User: The target is a bacterial NIL domain-containing protein.

Target sequence: MAKLRMLITATAEQVKEPFLWRLGKDYNVVVNVKRANFTEDGGYAYVELEGSVEEIQRATAWLQTTGMIIEPEDRSLFPEQKPG

Starting nanobody, numbered sequentially along the chain: QVQLQESGGGLEQPGGSLRLSCATSGVTITKNNIGWYRQAPGKQRELVATFLLGNFKLYADFVEGRFTISRDNAKNTVYLQMNGLRPEDTAVYYCHALEVSRALGVSYEYWGQGTQVTVSS

Here is the predicted structure of the unmutated complex.
Amino acid sequence: MAKLRMLITATAEQVKEPFLWRLGKDYNVVVNVKRANFTEDGGYAYVELEGSVEEIQRATAWLQTTGMIIEPEDRSLFPEQKPG
Amino acid sequence: QVQLQESGGGLEQPGGSLRLSCATSGVTITKNNIGWYRQAPGKQRELVATFLLGNFKLYADFVEGRFTISRDNAKNTVYLQMNGLRPEDTAVYYCHALEVSRALGVSYEYWGQGTQVTVSS
């Protein structure tokens, strides 16, 4: 099993589709939401896909067809410290 | 028309190295998911390594840091550097691409003809 973290950025139109649910429904991957902020004007989700490398590849390709901005893991997107 | 042509396979000793090449045409390797699958006799075809989301690299667990995927955009070529070869790495290695069309909302899958890698036991 492998893991892939990504930032998914969606427009107001794109947030109308339940893309997180579709990821988990249509692909044999676990979608772990690490952080998200959505409003009717759009937003983003930091997610981790967990599954076989083949299923992660297919799920990622589907995300790319949606037109959402998909950015792979970056250290600046995943803070190394937690408050408290 | 998309063409994927593999080369660089051959016979090696355990612990040896090989570098596979995939010459591409008709596909933009910086914008597509392109990489390597392998298939050993009697086994299912399995992903070895691939570029995703532009520059992101995804490796199968069995690679264990021994293989490195790379590309040369000027030559339209994707490579697989294979170090620490083991008898269980014996397989036909295929170049594989998923071409994403945002306009059509679909992806297209392409395969090369394959190159044989044999690691003696």
């Amino acid at each position: 099993m492998a893991k892939l973290r990504m930032l998914i950025t969606a427009t107001a139109e794109q947030v109308k589709e339940p893309f997180l649910w579709r990821l988990g429904k249509d692909y044999n991957v676990v979608v772990n939401v690490k952080r998200a902020n959505f409003t009717e004007d759009g937003g983003y989700a930091y997610v981790e896909l967990e599954g076989s490398v083949e299923e992660i590849q297919r799920a990622t390709a589907w995300l790319q067809t949606t037109g959402m901005i998909i950015e792979p893991e970056d250290r600046s997107l995943f803070p190394e410290q937690k408050p408290g | 028309q998309v063409q994927l042509q593999e080369s660089g396979g051959g016979l090696e000793q355990p612990g040896g190295s090989l570098r596979l090449s995939c010459a591409t045409s008709g596909v933009t390797i910086t914008k597509n998911n392109i990489g390597w699958y392998r298939q050993a006799p009697g086994k299912q075809r399995e992903l070895v390594a691939t570029f995703l989301l532009g520059n992101f690299k995804l490796y199968a667990d069995f690679v264990e840091g021994r293989f490195t995927i790379s590309r040369d955009n000027a030559k339209n070529t994707v490579y697989l550097q294979m170090n620490g070869l083991r008898p269980e790495d014996t397989a036909v290695y295929y170049c594989h691409a998923l071409e994403v069309s945002r306009a059509l909302g679909v992806s297209y899958e392409y395969w090369g003809q394959g190159t044989q890698v044999t690691v003696s036991s």

The structures and binding effects discussed here are all computed predictions, and none is a measurement.

The first design is N33D/L53R/S107T. The nanobody's N33, in CDR1, hydrogen-bonds to target Q64, its L53 in CDR2 packs against target T60, Q64, I70 and P72, and its S107 in CDR3 grazes target T65. What happens?

Advisor: Predicted affinity is far lower, and no reliable pose emerges. Putting charged arginine into leucine's partly hydrophobic site is a plausible cause, but the edits cannot be separated. The starting design stays.

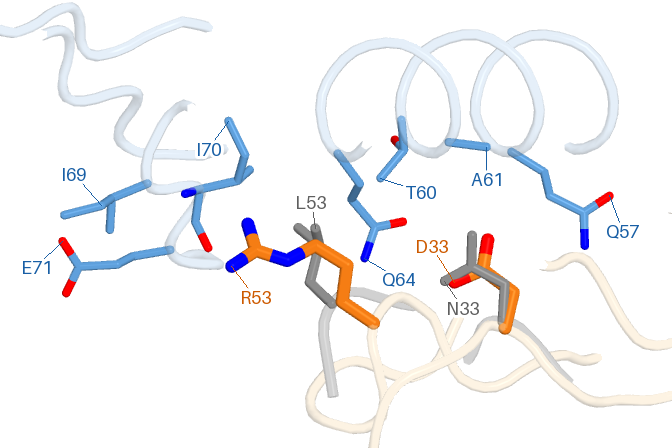
L53R and N33D laid onto the starting pose near target Q57, T60, Q64 and I70, with old side chains gray, new ones orange and target residues blue. Throughout, dashed lines are the polar contacts of just the one model drawn; the description keeps to bonds found in a majority of the models.

User: What about L52F/L53F/R102Y? L52 in CDR2 rests on target Q57, L53 on the patch around target I70, and R102 in CDR3 on target G67.

Advisor: This design is predicted to bind much worse than the start and is dropped. Its placement is too uncertain to read contacts from, though the neighboring phenylalanines may be too bulky to fit where the leucines sit.

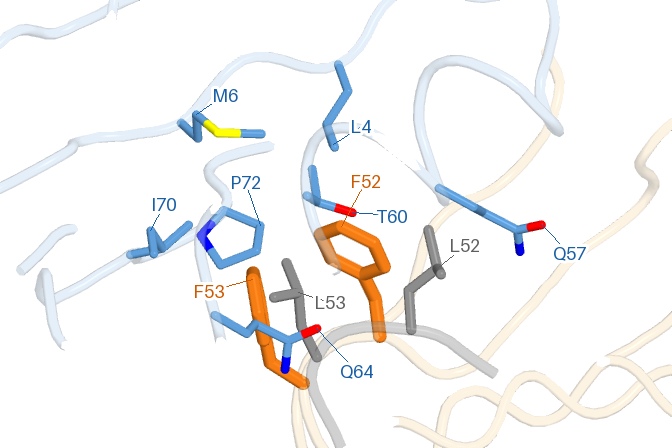
L53F and L52F near target L4, Q57, T60, I70 and P72.

User: And V100I alone? This CDR3 valine packs against Q64 and T65 on the target's helix.

Advisor: Predicted affinity increases, making this the best design so far. I100 keeps those contacts and also reaches target A61, so its extra methyl group probably fills space along the helix. Elsewhere, nanobody T50 takes over from L52 in packing on target Q57, and nanobody R102 gains target T65.

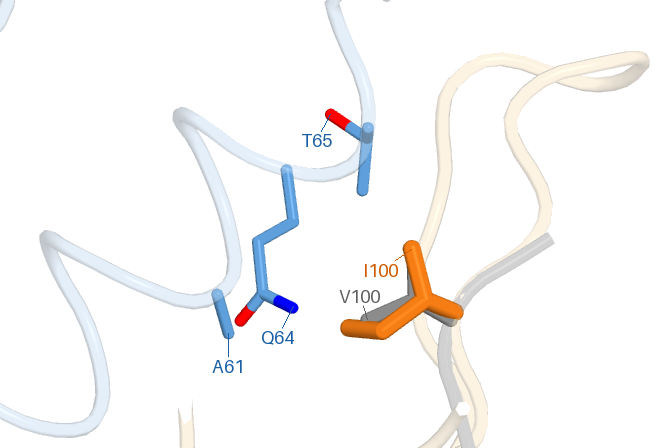
V100I beside target A61, Q64 and T65.

User: Next, on top of V100I, comes L52I/R102V/S107M. L52 now only brushes target L4, Q57 and T60. R102 packs on target T65 and G67 and hydrogen-bonds to the G67 backbone, while S107 grazes T65.

Advisor: It is predicted to bind better and becomes the best design so far. I52 packs on target Q57, as nanobody L58 now does too. V102 keeps only the G67 packing, and M107 lies against target A61 and W62. Methionine's flexible, nonpolar chain suits an alanine and tryptophan surface, which may outweigh the lost hydrogen bond, but no edit can be credited alone.

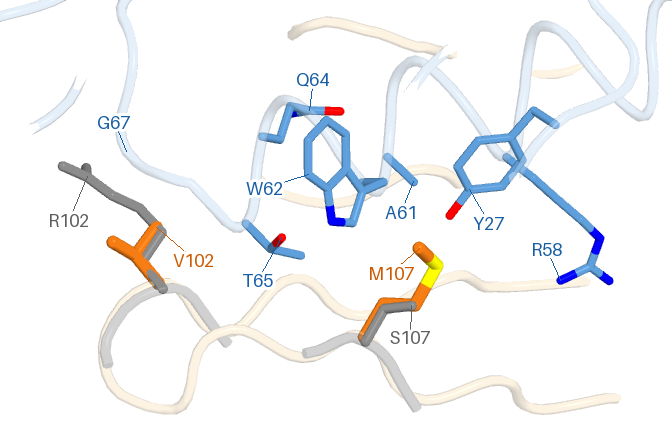
R102V and S107M near target A61, W62, T65 and G67.

User: How does N33D/F56Y/V102P compare with that? N33 bonds to target Q64, F56 in CDR2 packs on target L4 and P72, and V102 sits on target G67.

Advisor: Predicted affinity is about the same, so the edits are not kept. D33 hydrogen-bonds to target Q57 instead, Y56 trades target L4 for F78, and P102 only skims target Q64, T65 and G67. Gains and losses may cancel. Tolerance of D33 here also makes it a less likely culprit in the first design.

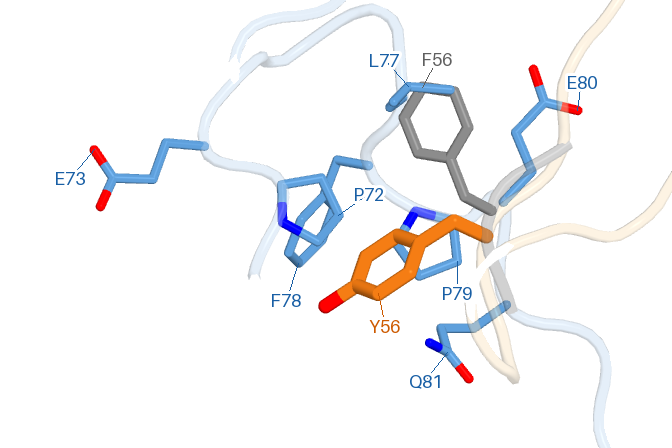
F56Y near target P72 and F78.

User: What does F56A do, removing the ring that lies on target L4 and P72?

Advisor: It makes little predicted difference, and F56 stays. Alanine still touches P72 but loses L4, suggesting that the ring contributes little despite its contacts.

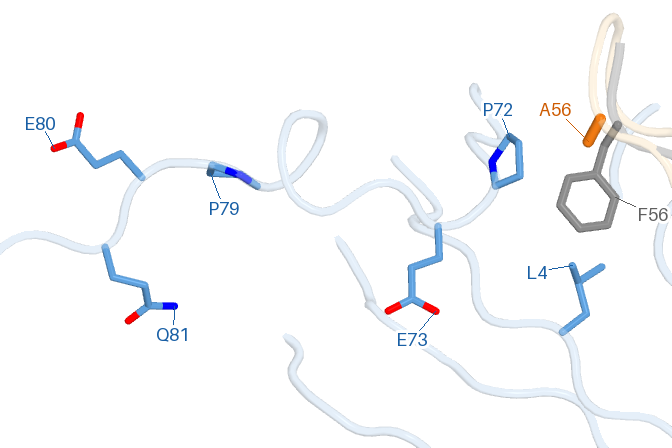
F56A near target L4 and P72.

User: And N33I, at the asparagine that hydrogen-bonds to target Q64?

Advisor: Predicted binding holds level, and the edit is left behind. I33 packs on target Q57 and A61, while nanobody L58 loses Q57. Either the new packing makes up for the hydrogen bond, or that bond is worth little.

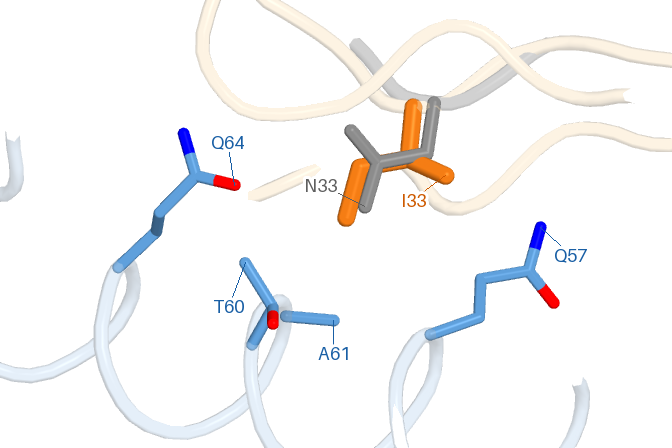
N33I among target Q57, T60, A61 and Q64.

User: Now I100K/S101N/V102R, all in CDR3. I100 covers target A61, Q64 and T65, S101 grazes T65, and V102 rests on target G67.

Advisor: Predicted affinity decreases, so the best design so far stands. K100 keeps isoleucine's partners and hydrogen-bonds to Q64, while nanobody N33 loses its bond there. N101 still grazes T65, R102 packs on T65 and G67, and nanobody L98 gains target R58. The contacts don't explain the decline, though burying lysine's charge could be costly.

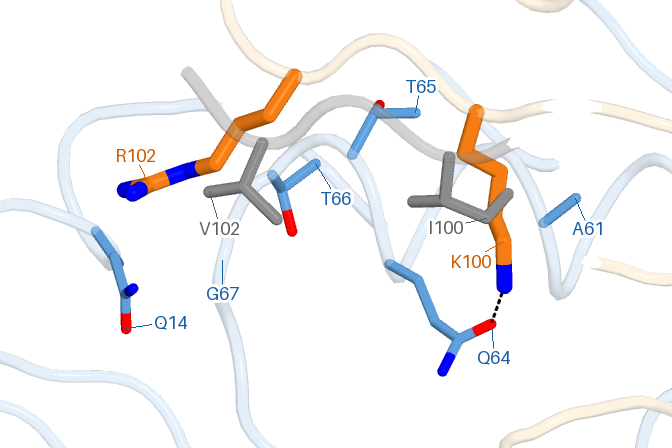
I100K and V102R near target A61, Q64, T65 and G67.

User: What about Y59L/H96W/I100F? Y59 in CDR2 lightly touches target V53, H96 in CDR3 hydrogen-bonds to target Q57, and I100 packs on target A61, Q64 and T65.

Advisor: This one is predicted to bind worse and is set aside. L59 remains marginal, W96 packs on Q57 without the hydrogen bond, and F100 loses T65, which nanobody M107 picks up. The nanobody's Y37 and T50 also lose their bonds to Q57, and its L47 loses a backbone-mediated bond to target E54. The bulky tryptophan may disrupt this polar network, although the other edits could contribute.

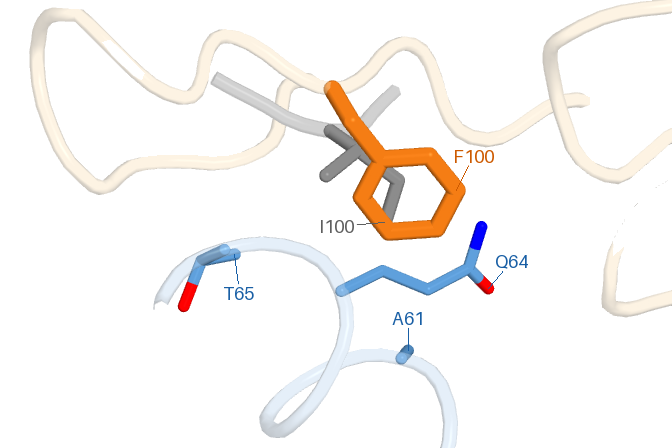
I100F beside target A61, Q64 and T65.

User: Next is T50G/G105L/M107P. T50 in CDR2 both packs on and hydrogen-bonds to target Q57. In CDR3, G105 grazes target T65 and M107 lies on target A61 and W62.

Advisor: Predicted affinity falls sharply, and none of these is kept. G50 has no lasting contact, L105 only brushes W62 and T65, and P107 packs on A61 and T65 but leaves W62. Nanobody L47 also loses Q57, and V102 loses target G67. Stripping support from Q57 and constraining CDR3 with proline are both plausible causes.

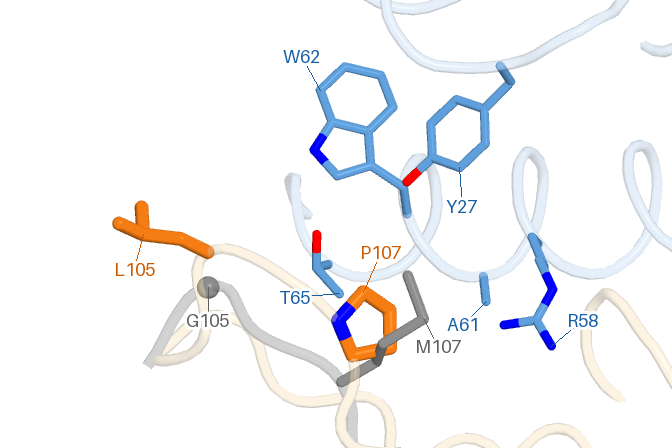
M107P and G105L near target A61, W62 and T65.

User: How about V106S, at a CDR3 valine that just brushes target T65?

Advisor: Predicted affinity is essentially unchanged, so V106 stays. Serine brushes T65 too, and the position seems too peripheral for polarity to matter.

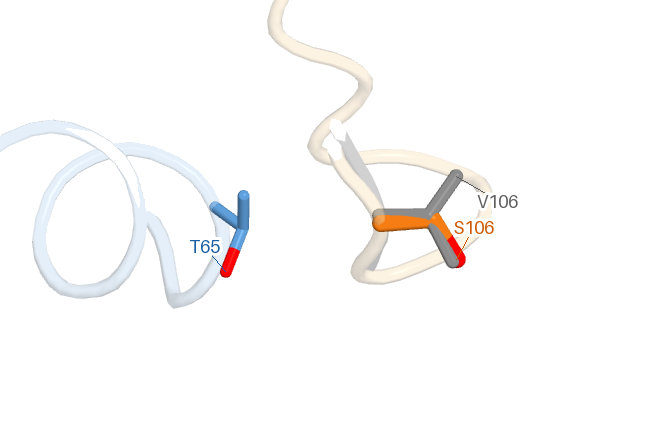
V106S near target T65.

User: And G105N, at the neighboring glycine that grazes target T65?

Advisor: The design is predicted to bind about as well, and the edit is not adopted. N105 skims target T65 and T66, and nanobody V102 gains packing on T65. There appears to be room for a side chain, but little for this one to grip.

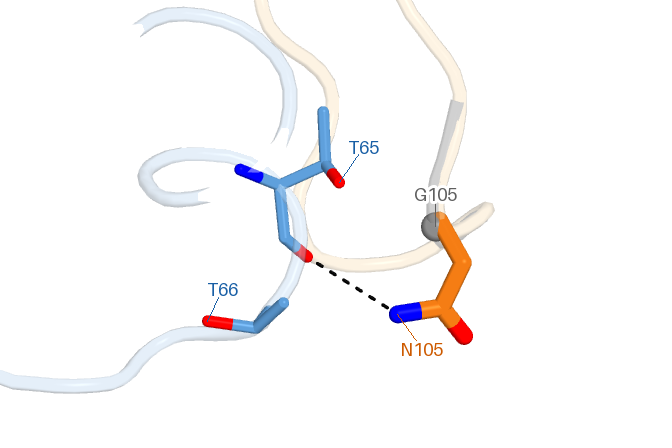
G105N near target T65 and T66.

User: What does V106I do to that valine's light contact with target T65?

Advisor: Predicted binding hardly moves, and valine is retained. Isoleucine still only brushes T65. Unlike at position 100, the extra methyl group apparently finds no surface to cover.

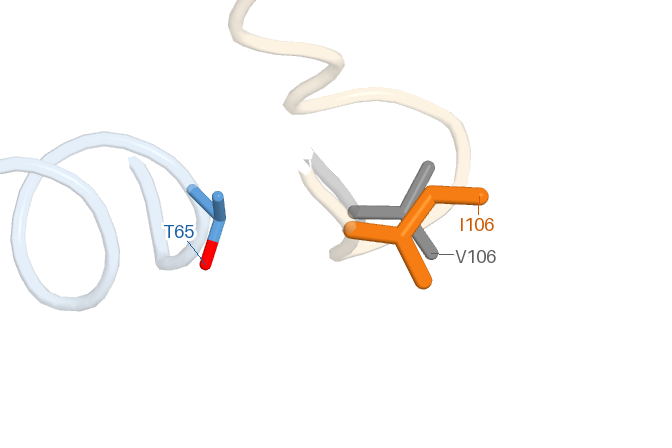
V106I near target T65.

User: And Y59N, at the tyrosine that lightly touches target V53?

Advisor: With predicted affinity about equal, Y59 stays. Asparagine makes the same faint contact, so the ring seems dispensable. This hints that Y59L is not the main problem in Y59L/H96W/I100F.

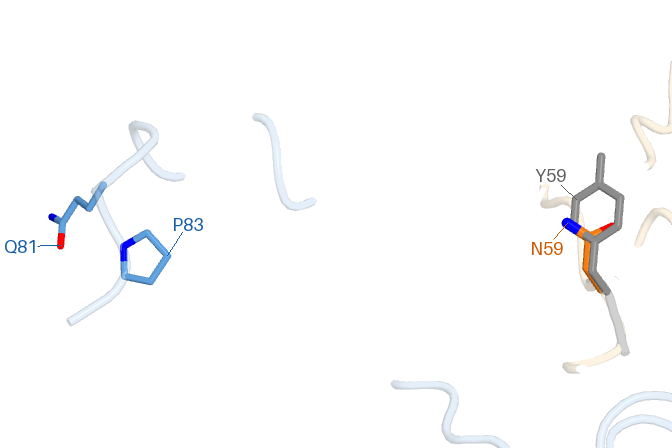
Y59N with target Q81 and P83.

User: What about K57N/I100L/V102H? The nanobody's K57, in CDR2, has no stable target contact. I100 packs on target A61, Q64 and T65, and V102 on target G67.

Advisor: Predicted affinity is much lower, so the best design so far holds. N57 stays off the target, L100 keeps the same partners, and H102 only skims Q64, T65 and G67. Nanobody N33 loses its bond to Q64, but N33I gives that up without penalty. The contacts don't account for so large a drop, though leucine's different branching might fit the helix less well.

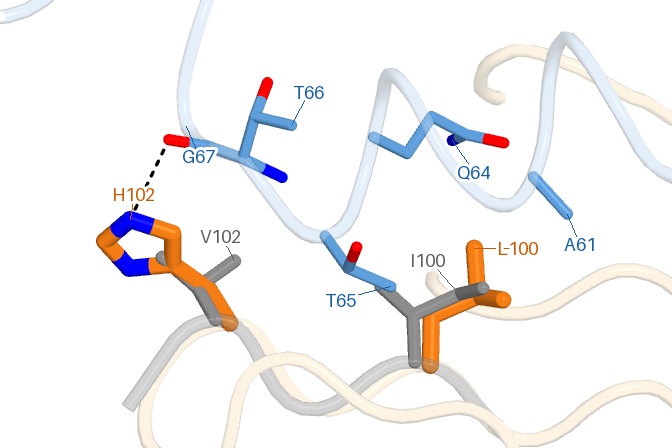
I100L and V102H near target A61, Q64, T65 and G67.

User: And T50A/I52P/L58H? These CDR2 residues all pack on target Q57. T50 also hydrogen-bonds to it, and L58 covers target V53 and I56.

Advisor: It is predicted to bind far worse, with no trustworthy pose, and is discarded. Alanine cannot supply threonine's hydrogen bond, proline may distort the loop, and histidine is a more polar partner for V53 and I56. Any of these could be responsible.

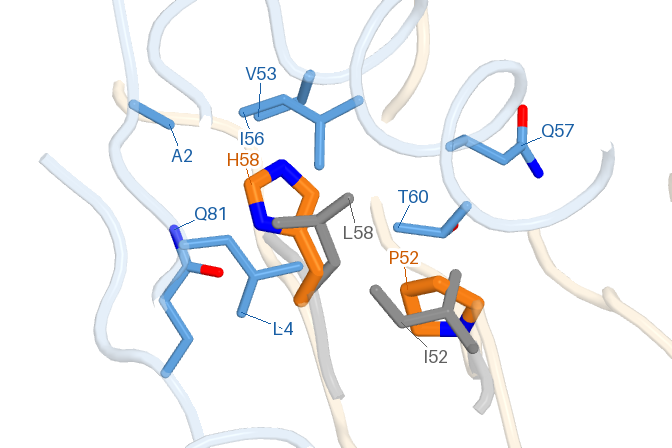
L58H and I52P laid onto the earlier pose near target V53, I56, Q57 and T60.

User: Which design is best overall, and what does this target want from a binder?

Advisor: The best carries L52I/V100I/R102V/S107M. It is predicted to bind better than the start, with a confidently modelled interface.

Final sequence: QVQLQESGGGLEQPGGSLRLSCATSGVTITKNNIGWYRQAPGKQRELVATFILGNFKLYADFVEGRFTISRDNAKNTVYLQMNGLRPEDTAVYYCHALEISVALGVMYEYWGQGTQVTVSS

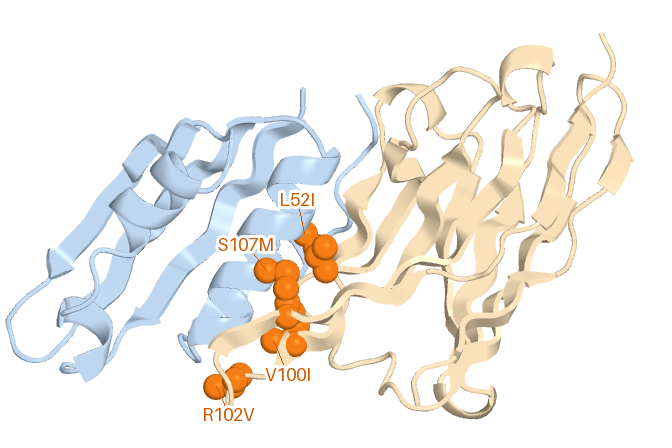
The final complex, with the target pale blue, the nanobody pale orange and side chains that differ from the start as orange spheres.

The predictions favor a binder that covers the target's helix from V53 to T65, with hydrogen bonds and close packing around Q57. The nanobody's Y37, T50 and H96 bond to that glutamine, while its L47, I52, L58 and L98 pack against it. Nanobody L47 also holds target V53 and E54, L53 covers the patch around target I70, and E109 forms a salt bridge with target R58. These roles rest on contacts and combined edits, with no single-edit comparison.

The clearest preference is for isoleucine at nanobody position 100, against target A61, Q64 and T65, the only predicted gain traced to one edit. Methionine at 107, against target A61 and W62, is favored together with I52 and V102. Nanobody positions 33, 56, 59, 105 and 106 tolerate the single edits tried but gain nothing from them.

The predictions disfavor combinations that remove hydrogen bonds to target Q57, replace I100 with lysine, phenylalanine or leucine, put arginine or phenylalanine at nanobody position 53, or place proline at 52 or 107. They lean toward keeping the polar network intact and fitting aliphatic side chains closely around it.